Scientist: The target is a bacterial SRPBCC family protein, with this sequence: MFAIGFKKKLEASYSIGEKVYKGRVNQHQALIKKEPEEVCRILVDPEQIKRWCPVEQISVEIVTPGEFRVGTRSHFRLNFRIQPEWDSEVIHLERNRQIISEFLNGIFEGGIEIWDLKRVEFGTEVTHTLVYQIKRMIYRIGWFLLGGEKKHNELTELALLRLKSLLEGTSS

The starting minibinder is: SPNEEFFDFLAKNDDFRDFLRDNIDEVFSAAADITAAARSADPDISDEDIDELIMSYLYNSFLRSRQ

Folding the sequences together gives this model.
């Protein structure tokens, strides 16, 4: 189940260790009828990302070899009209419950992405949270003119739907 | 501030928004060219100063298009 009608434009602050991340909050949820351990295994698997990430629109690659851990980096590229690229690094990992990555560069530099996995009666409530500020004016102009928030929502919702289908064994 | 004035103008002026949207490929190309030129002339130039150059260019391009 995806978050319906829940769209936040509120600013928030998140503390991770001694660092504070401030920005606008964009959040989506899905109910996946699998245990958090199964969901997490797919989320962190470099070989599985292409199966649930909408690769025709955004390429995501875990580029740090070895076990998924704090410090693991990922590379992103939009395969949209303008093809920006950026990197993230895992800054907090609570296995099977929470993964937090910081964006190292690009449009969301200094922001964070949060995956929360909450065990519920019928599986896992997966929440994806983006906390961001767009600091460079050219990125702000593009975001405003090209409907960046709407596109981000569409991509995130599609990714969560595909993740759910992959894990539950349903298709299309 | 110049950044706030630019974005306020962009948000409130339909013609400016349409001009930039209709020419979005040229906007990003110009931004890249301006960035490269500015850094060649002053390797220590800040991103903020480059952004001001880009915004000025875009605003002036719009004014020229209005004849």
């Amino acid at each position: 189940m995806f978050a319906i009608g829940f769209k936040k434009k509120l600013e928030a602050s998140y503390s991770i260790g001694e660092k504070v991340y401030k920005g606008r909050v964009n959040q989506h949820q899905a109910l996946i009828k699998k245990e958090p351990e199964e969901v997490c295994r797919i989320l962190v698997d470099p070989e599985q990302i292409k199966r649930w990430c909408p690769v025709e629109q955004i390429s995501v690659e875990i580029v740090t070899p070895g076990e998924f851990r704090v410090g693991t980096r990922s590379h992103f590229r939009l395969n949209f009209r303008i093809q920006p690229e950026w990197d993230s690094e895992v800054i907090h990992l609570e296995r099977n419950r929470q993964i937090i990555s910081e964006f190292l560069n690009g449009i969301f530099e200094g922001g964070i992405e949060i995956w929360d996995l909450k065990r519920v009666e019928f599986g896992t409530e997966v929440t994806h949270t983006l906390v961001y500020q767009i600091k460079r004016m050219i990125y702000r102009i593009g975001w405003f003119l090209l409907g960046g928030e709407k596109k981000h929502n569409e991509l995130t919702e599609l990714a969560l739907l595909r993740l759910k289908s992959l894990l539950e064994g349903t298709s299309s | 501030s110049p950044n706030e004035e630019f974005f306020d103008f962009l948000a409130k002026n339909d013609d400016f928004r349409d001009f930039l949207r209709d020419n979005i490929d040229e906007v990003f190309s110009a931004a890249a060219d301006i960035t490269a030129a500015a850094r060649s002339a002053d390797p220590d130039i800040s991103d903020e100063d480059i952004d001001e150059l880009i915004m000025s260019y875009l605003y002036n391009s719009f004014l020229r298009s209005r004849q």

All structures and binding changes here are computed predictions, not measurements.

Would p.Ile54Val help or hurt the predicted interaction? The binder's Ile54, in helix 3, grazes the target's Ile138.

Colleague: Neither, really, so the parent sequence stays. Valine makes no lasting contact, suggesting that touch contributes little.

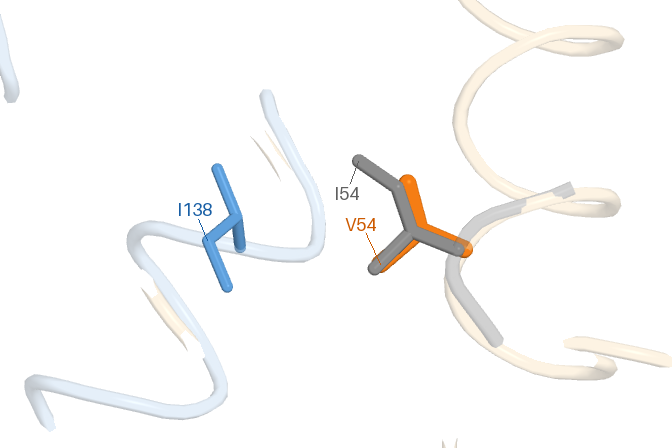
The p.Ile54Val swap near target Ile138, with the old side chain gray, the new one orange and the target blue. In every panel, a dashed line is a polar contact in that particular model; the discussion ignores those that don't recur across predictions.

Scientist: What's the likely effect of p.Asp51Leu? This helix 3 aspartate lies against target Arg136 and Met137, forming a salt bridge with the arginine and a hydrogen bond to the methionine's backbone.

Colleague: Likely a large loss in binding. The mutant can't be placed reliably on the target, probably because leucine can make neither polar bond.

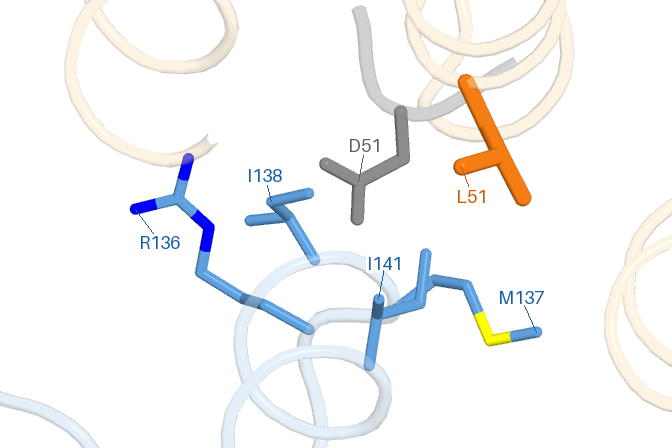
The p.Asp51Leu swap with target Arg136, Met137, Ile138 and Ile141.

Scientist: Phe28, in helix 2, rests on the target's Ile82 and Ile138. Is p.Phe28Glu predicted to bind more strongly than the parent sequence, or more weakly?

Colleague: Far more weakly, with no dependable bound arrangement. Burying a charge between two greasy isoleucines is presumably costly.

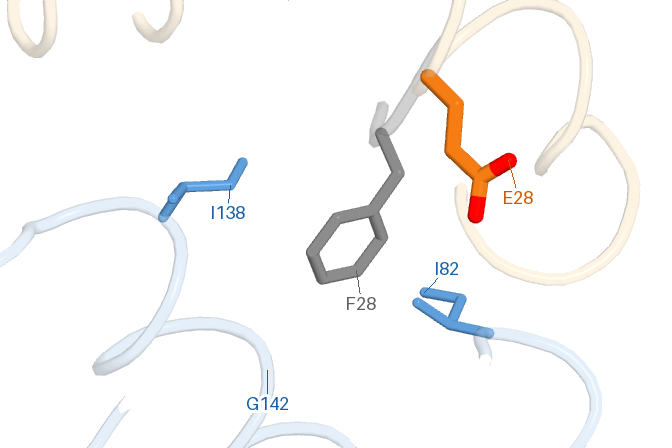
The p.Phe28Glu swap with target Ile82, Ile138 and Gly142.

Scientist: Where does p.Val27Phe/p.Met55Ile land? Val27, in helix 2, brushes target Ile138, while Met55, in helix 3, leans on target Met137.

Colleague: On par in the predictions, so neither swap is kept. Phe27 finds no steady partner and Ile55 only skims Met137, although binder Glu4 gains a salt bridge to target Arg140. Small gains and losses may cancel.

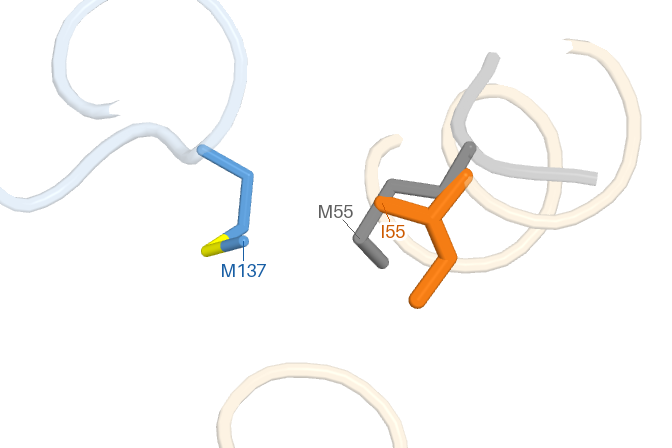
The p.Met55Ile swap beside target Met137.

Scientist: Would p.Met55Val alone, at that same Met137 contact, help or hurt?

Colleague: It's predicted to help, and joins the parent sequence. Valine keeps the contact, and binder Phe6 now reaches Met137 too. Perhaps the compact side chain lets the target's methionine settle between helices 1 and 3.

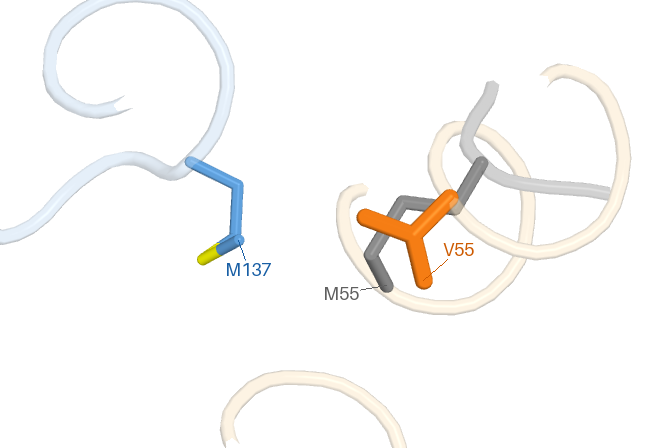
The p.Met55Val swap beside target Met137.

Scientist: What's the likely effect of p.Phe7Ala? That helix 1 ring spans the target's Met137, Arg140 and Phe144.

Colleague: Likely a steep drop in binding. Alanine hardly reaches Met137 and Arg140 and loses Phe144, probably leaving a gap in the hydrophobic packing.

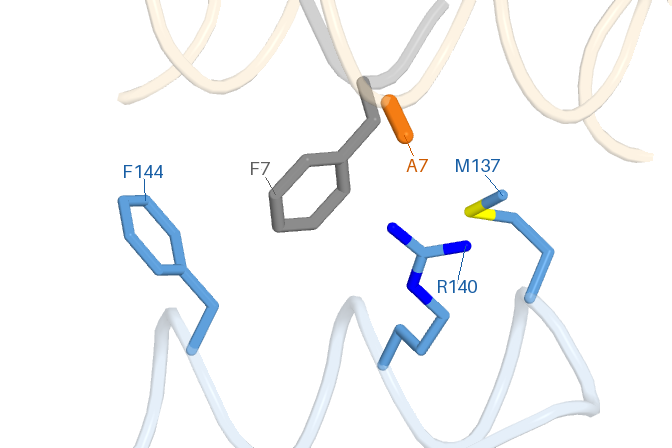
The p.Phe7Ala swap with target Met137, Arg140 and Phe144.

Scientist: Is p.Ser1Asp/p.Lys12Ser a stronger or weaker binder? Neither the N-terminal serine nor the helix 1 lysine steadily contacts the target.

Colleague: Its predicted binding is equivalent, so the parent sequence stands. The replacements also stay clear of the target, which plausibly explains the tolerance.

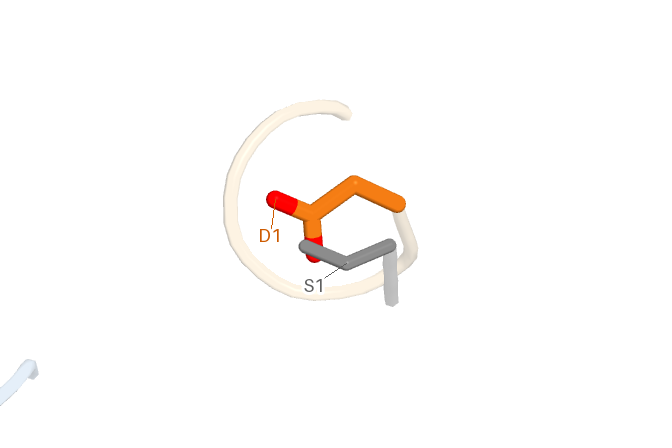
The p.Ser1Asp swap, with no target residue near enough to draw.

Scientist: Where does p.Asp51Val land? It replaces the aspartate bonded to target Arg136 and Met137.

Colleague: Far below the parent sequence in the predictions, with no reliable docking. Two differently shaped hydrophobic residues give the same result, pointing to a need for the carboxylate.

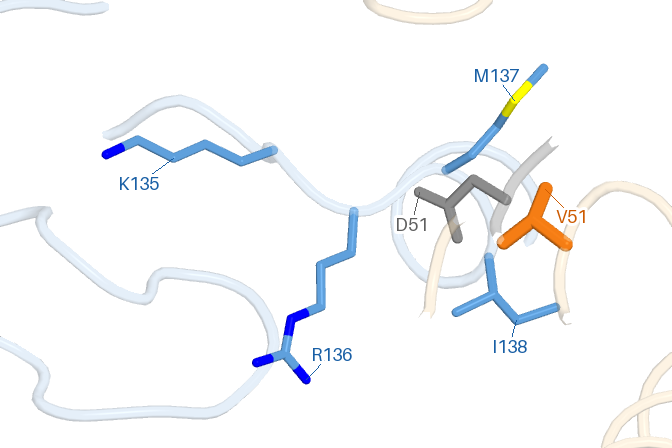
The p.Asp51Val swap with target Lys135, Arg136, Met137 and Ile138.

Scientist: Would p.Asp25Pro/p.Ala31Val help or hurt? In helix 2, Asp25 forms a salt bridge with target Arg81, and Ala31 sits against target Ile138.

Colleague: It's expected to hurt badly. Pro25 loses the bridge, while Val31 still meets Ile138. Binder Phe7 also loses target Phe144, and binder Arg17 loses target Leu145. Proline may distort the helix and valine may crowd the interface, but their effects can't be separated.

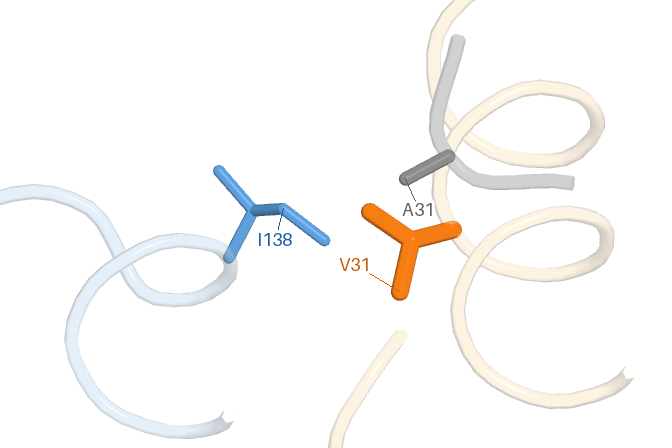
The p.Ala31Val swap beside target Ile138.

Scientist: What's the likely effect of p.Ala11Lys/p.Asp25Phe? Ala11, in helix 1, just reaches target Phe144, and Asp25 pairs with target Arg81.

Colleague: Likely a gain in binding, and both swaps carry forward. Lys11 lies along Phe144, presumably using its hydrocarbon stem, while Phe25 trades the salt bridge for contact with target Ile82. Either could be responsible.

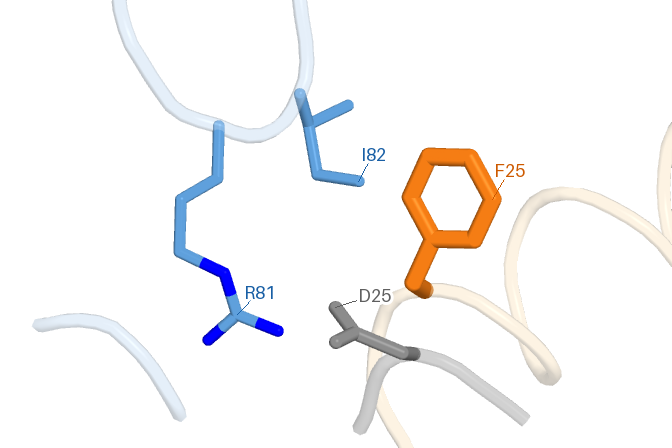
The p.Asp25Phe swap with target Arg81 and Ile82.

Scientist: Is p.Asn3Val/p.Phe28Leu stronger or weaker than this parent sequence? Asn3, in helix 1, contacts target Met137, and Phe28 now covers target Ile82, Ile138 and Gly142.

Colleague: Much weaker, by prediction. Val3 keeps Met137, and Leu28 keeps both isoleucines but misses Gly142. Binder Phe7 shifts from target Phe144 to Ile141, while binder Leu10 and Asp51 lose packing against target Ile141 and Arg136, respectively. Leucine may underfill the ring's space, though Val3 could share the blame.

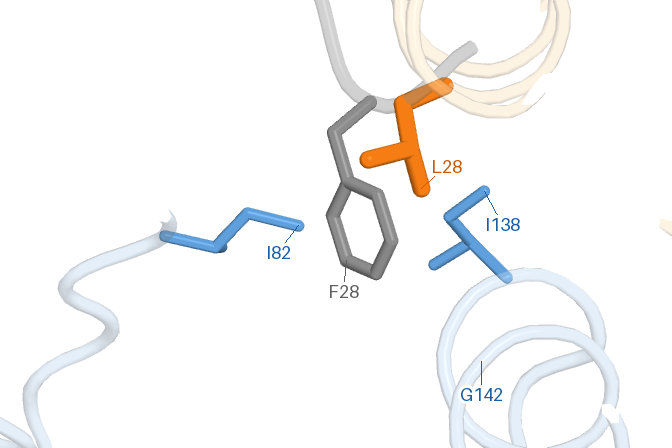
The p.Phe28Leu swap with target Ile82, Ile138 and Gly142.

Scientist: Where does p.Ala31Leu land, enlarging the alanine that meets target Ile138?

Colleague: Below the parent sequence, as modelled. Leucine retains that contact and binder Phe7 gains target Ile141, but binder Leu10, Arg17 and Asp51 lose packing against target Ile141, Leu145 and Arg136, respectively. Extra bulk seems to nudge the binder out of position, which would fit the Val31 mutant too.

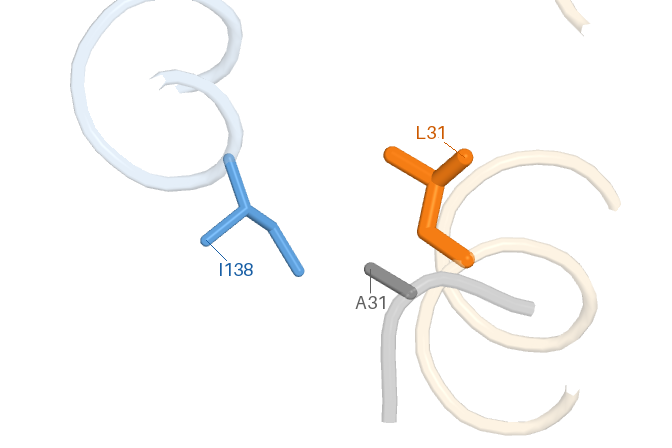
The p.Ala31Leu swap beside target Ile138.

Scientist: Would p.Asn3Asp/p.Arg21Glu help or hurt? Asn3 touches target Met137, and Arg21, in helix 2, lightly meets target Leu145.

Colleague: It's predicted to hurt. Asp3 still touches Met137 and Glu21 rests against Leu145, so the contacts don't explain the loss.

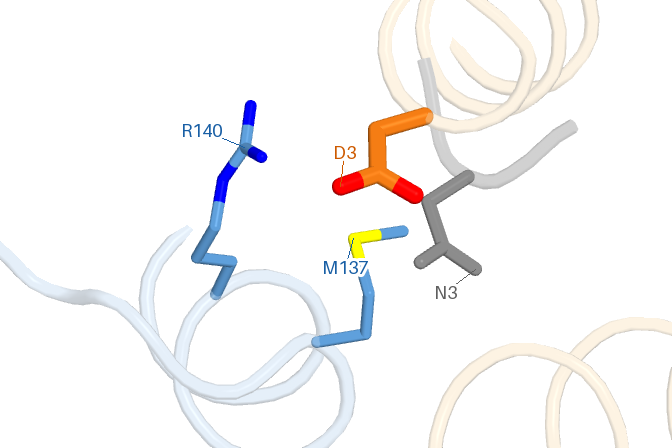
The p.Asn3Asp swap with target Met137 and Arg140.

Scientist: What's the likely effect of p.Ile54Met? Ile54 now grazes target Arg136.

Colleague: Likely no real change in binding, so isoleucine stays. Methionine reaches target Met137 and Ile138, but added contact need not mean added predicted affinity. As with valine, this position looks permissive.

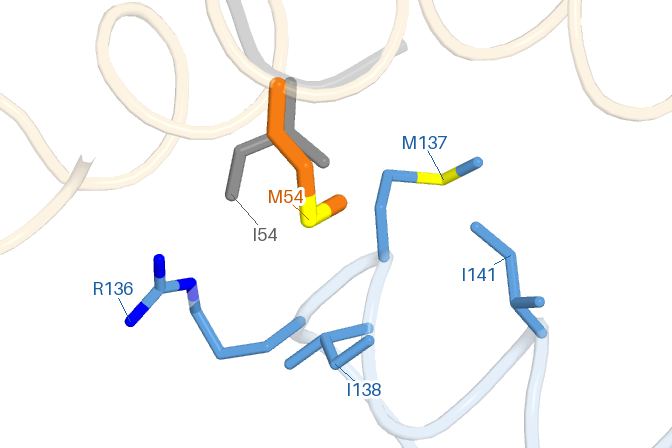
The p.Ile54Met swap with target Arg136, Met137, Ile138 and Ile141.

Scientist: Is p.Phe25Glu a stronger or weaker binder? Phe25 currently leans on target Ile82.

Colleague: A stronger one in the predictions, and it becomes the parent sequence. Glu25 lies against target Arg81 and restores the salt bridge, while binder Arg21 gains a backbone hydrogen bond to Arg81. Glutamate, longer than the original aspartate, may be well suited to offering both charge pairing and packing.

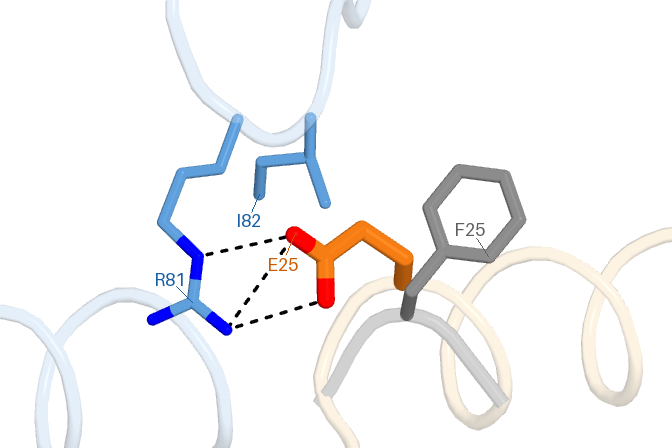
The p.Phe25Glu swap with target Arg81 and Ile82.

Scientist: Where does p.Phe28Tyr/p.Val55Ala land? Phe28 sits among target Ile82, Ile138, Tyr139 and Gly142, and Val55 against target Met137.

Colleague: Below the parent sequence in predicted binding. Tyr28 keeps those neighbors and adds a hydrogen bond to Ile138's backbone, and Ala55 still meets Met137. However, binder Phe7 loses target Phe144, and binder Leu10 loses target Ile141. The hydroxyl might shift the fit, or alanine might be too small.

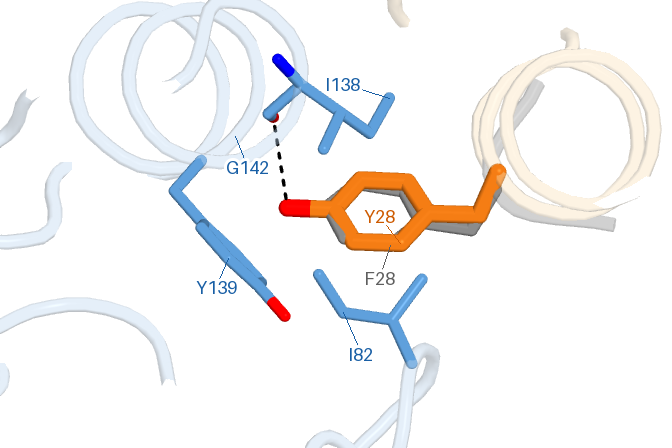
The p.Phe28Tyr swap with target Ile82, Ile138, Tyr139 and Gly142.

Scientist: Which design is best overall?

Colleague: Relative to the start, it's p.Ala11Lys/p.Asp25Glu/p.Met55Val, with far better predicted binding and a confidently modelled interface. Its sequence is: SPNEEFFDFLKKNDDFRDFLRDNIEEVFSAAADITAAARSADPDISDEDIDELIVSYLYNSFLRSRQ

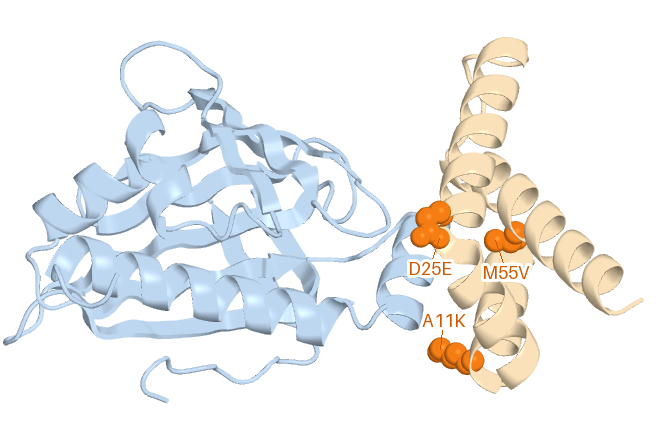
The final complex, with the target pale blue, the binder pale orange and side chains that differ from the start as orange spheres.

Scientist: What does this target want from a binder?

Colleague: The predictions favor hydrophobic cover for the target's helical stretch from Met137 to Leu145, flanked by acids that meet its loop arginines. On the binder, that means aromatic rings at Phe7 and Phe28, a small Ala31 against target Ile138, and a compact Val55 against target Met137. Asp51 engages the target's Arg136 and Met137 backbone, and Glu25 pairs with its Arg81. Lys11 adds contact with target Phe144, though its own contribution is never isolated.

They disfavor hydrophobic replacements for Asp51, a charge at position 28, shrinking Phe7 and enlarging Ala31. Proline at 25 and leucine or tyrosine at 28 are also suspect, although each appears only alongside another swap.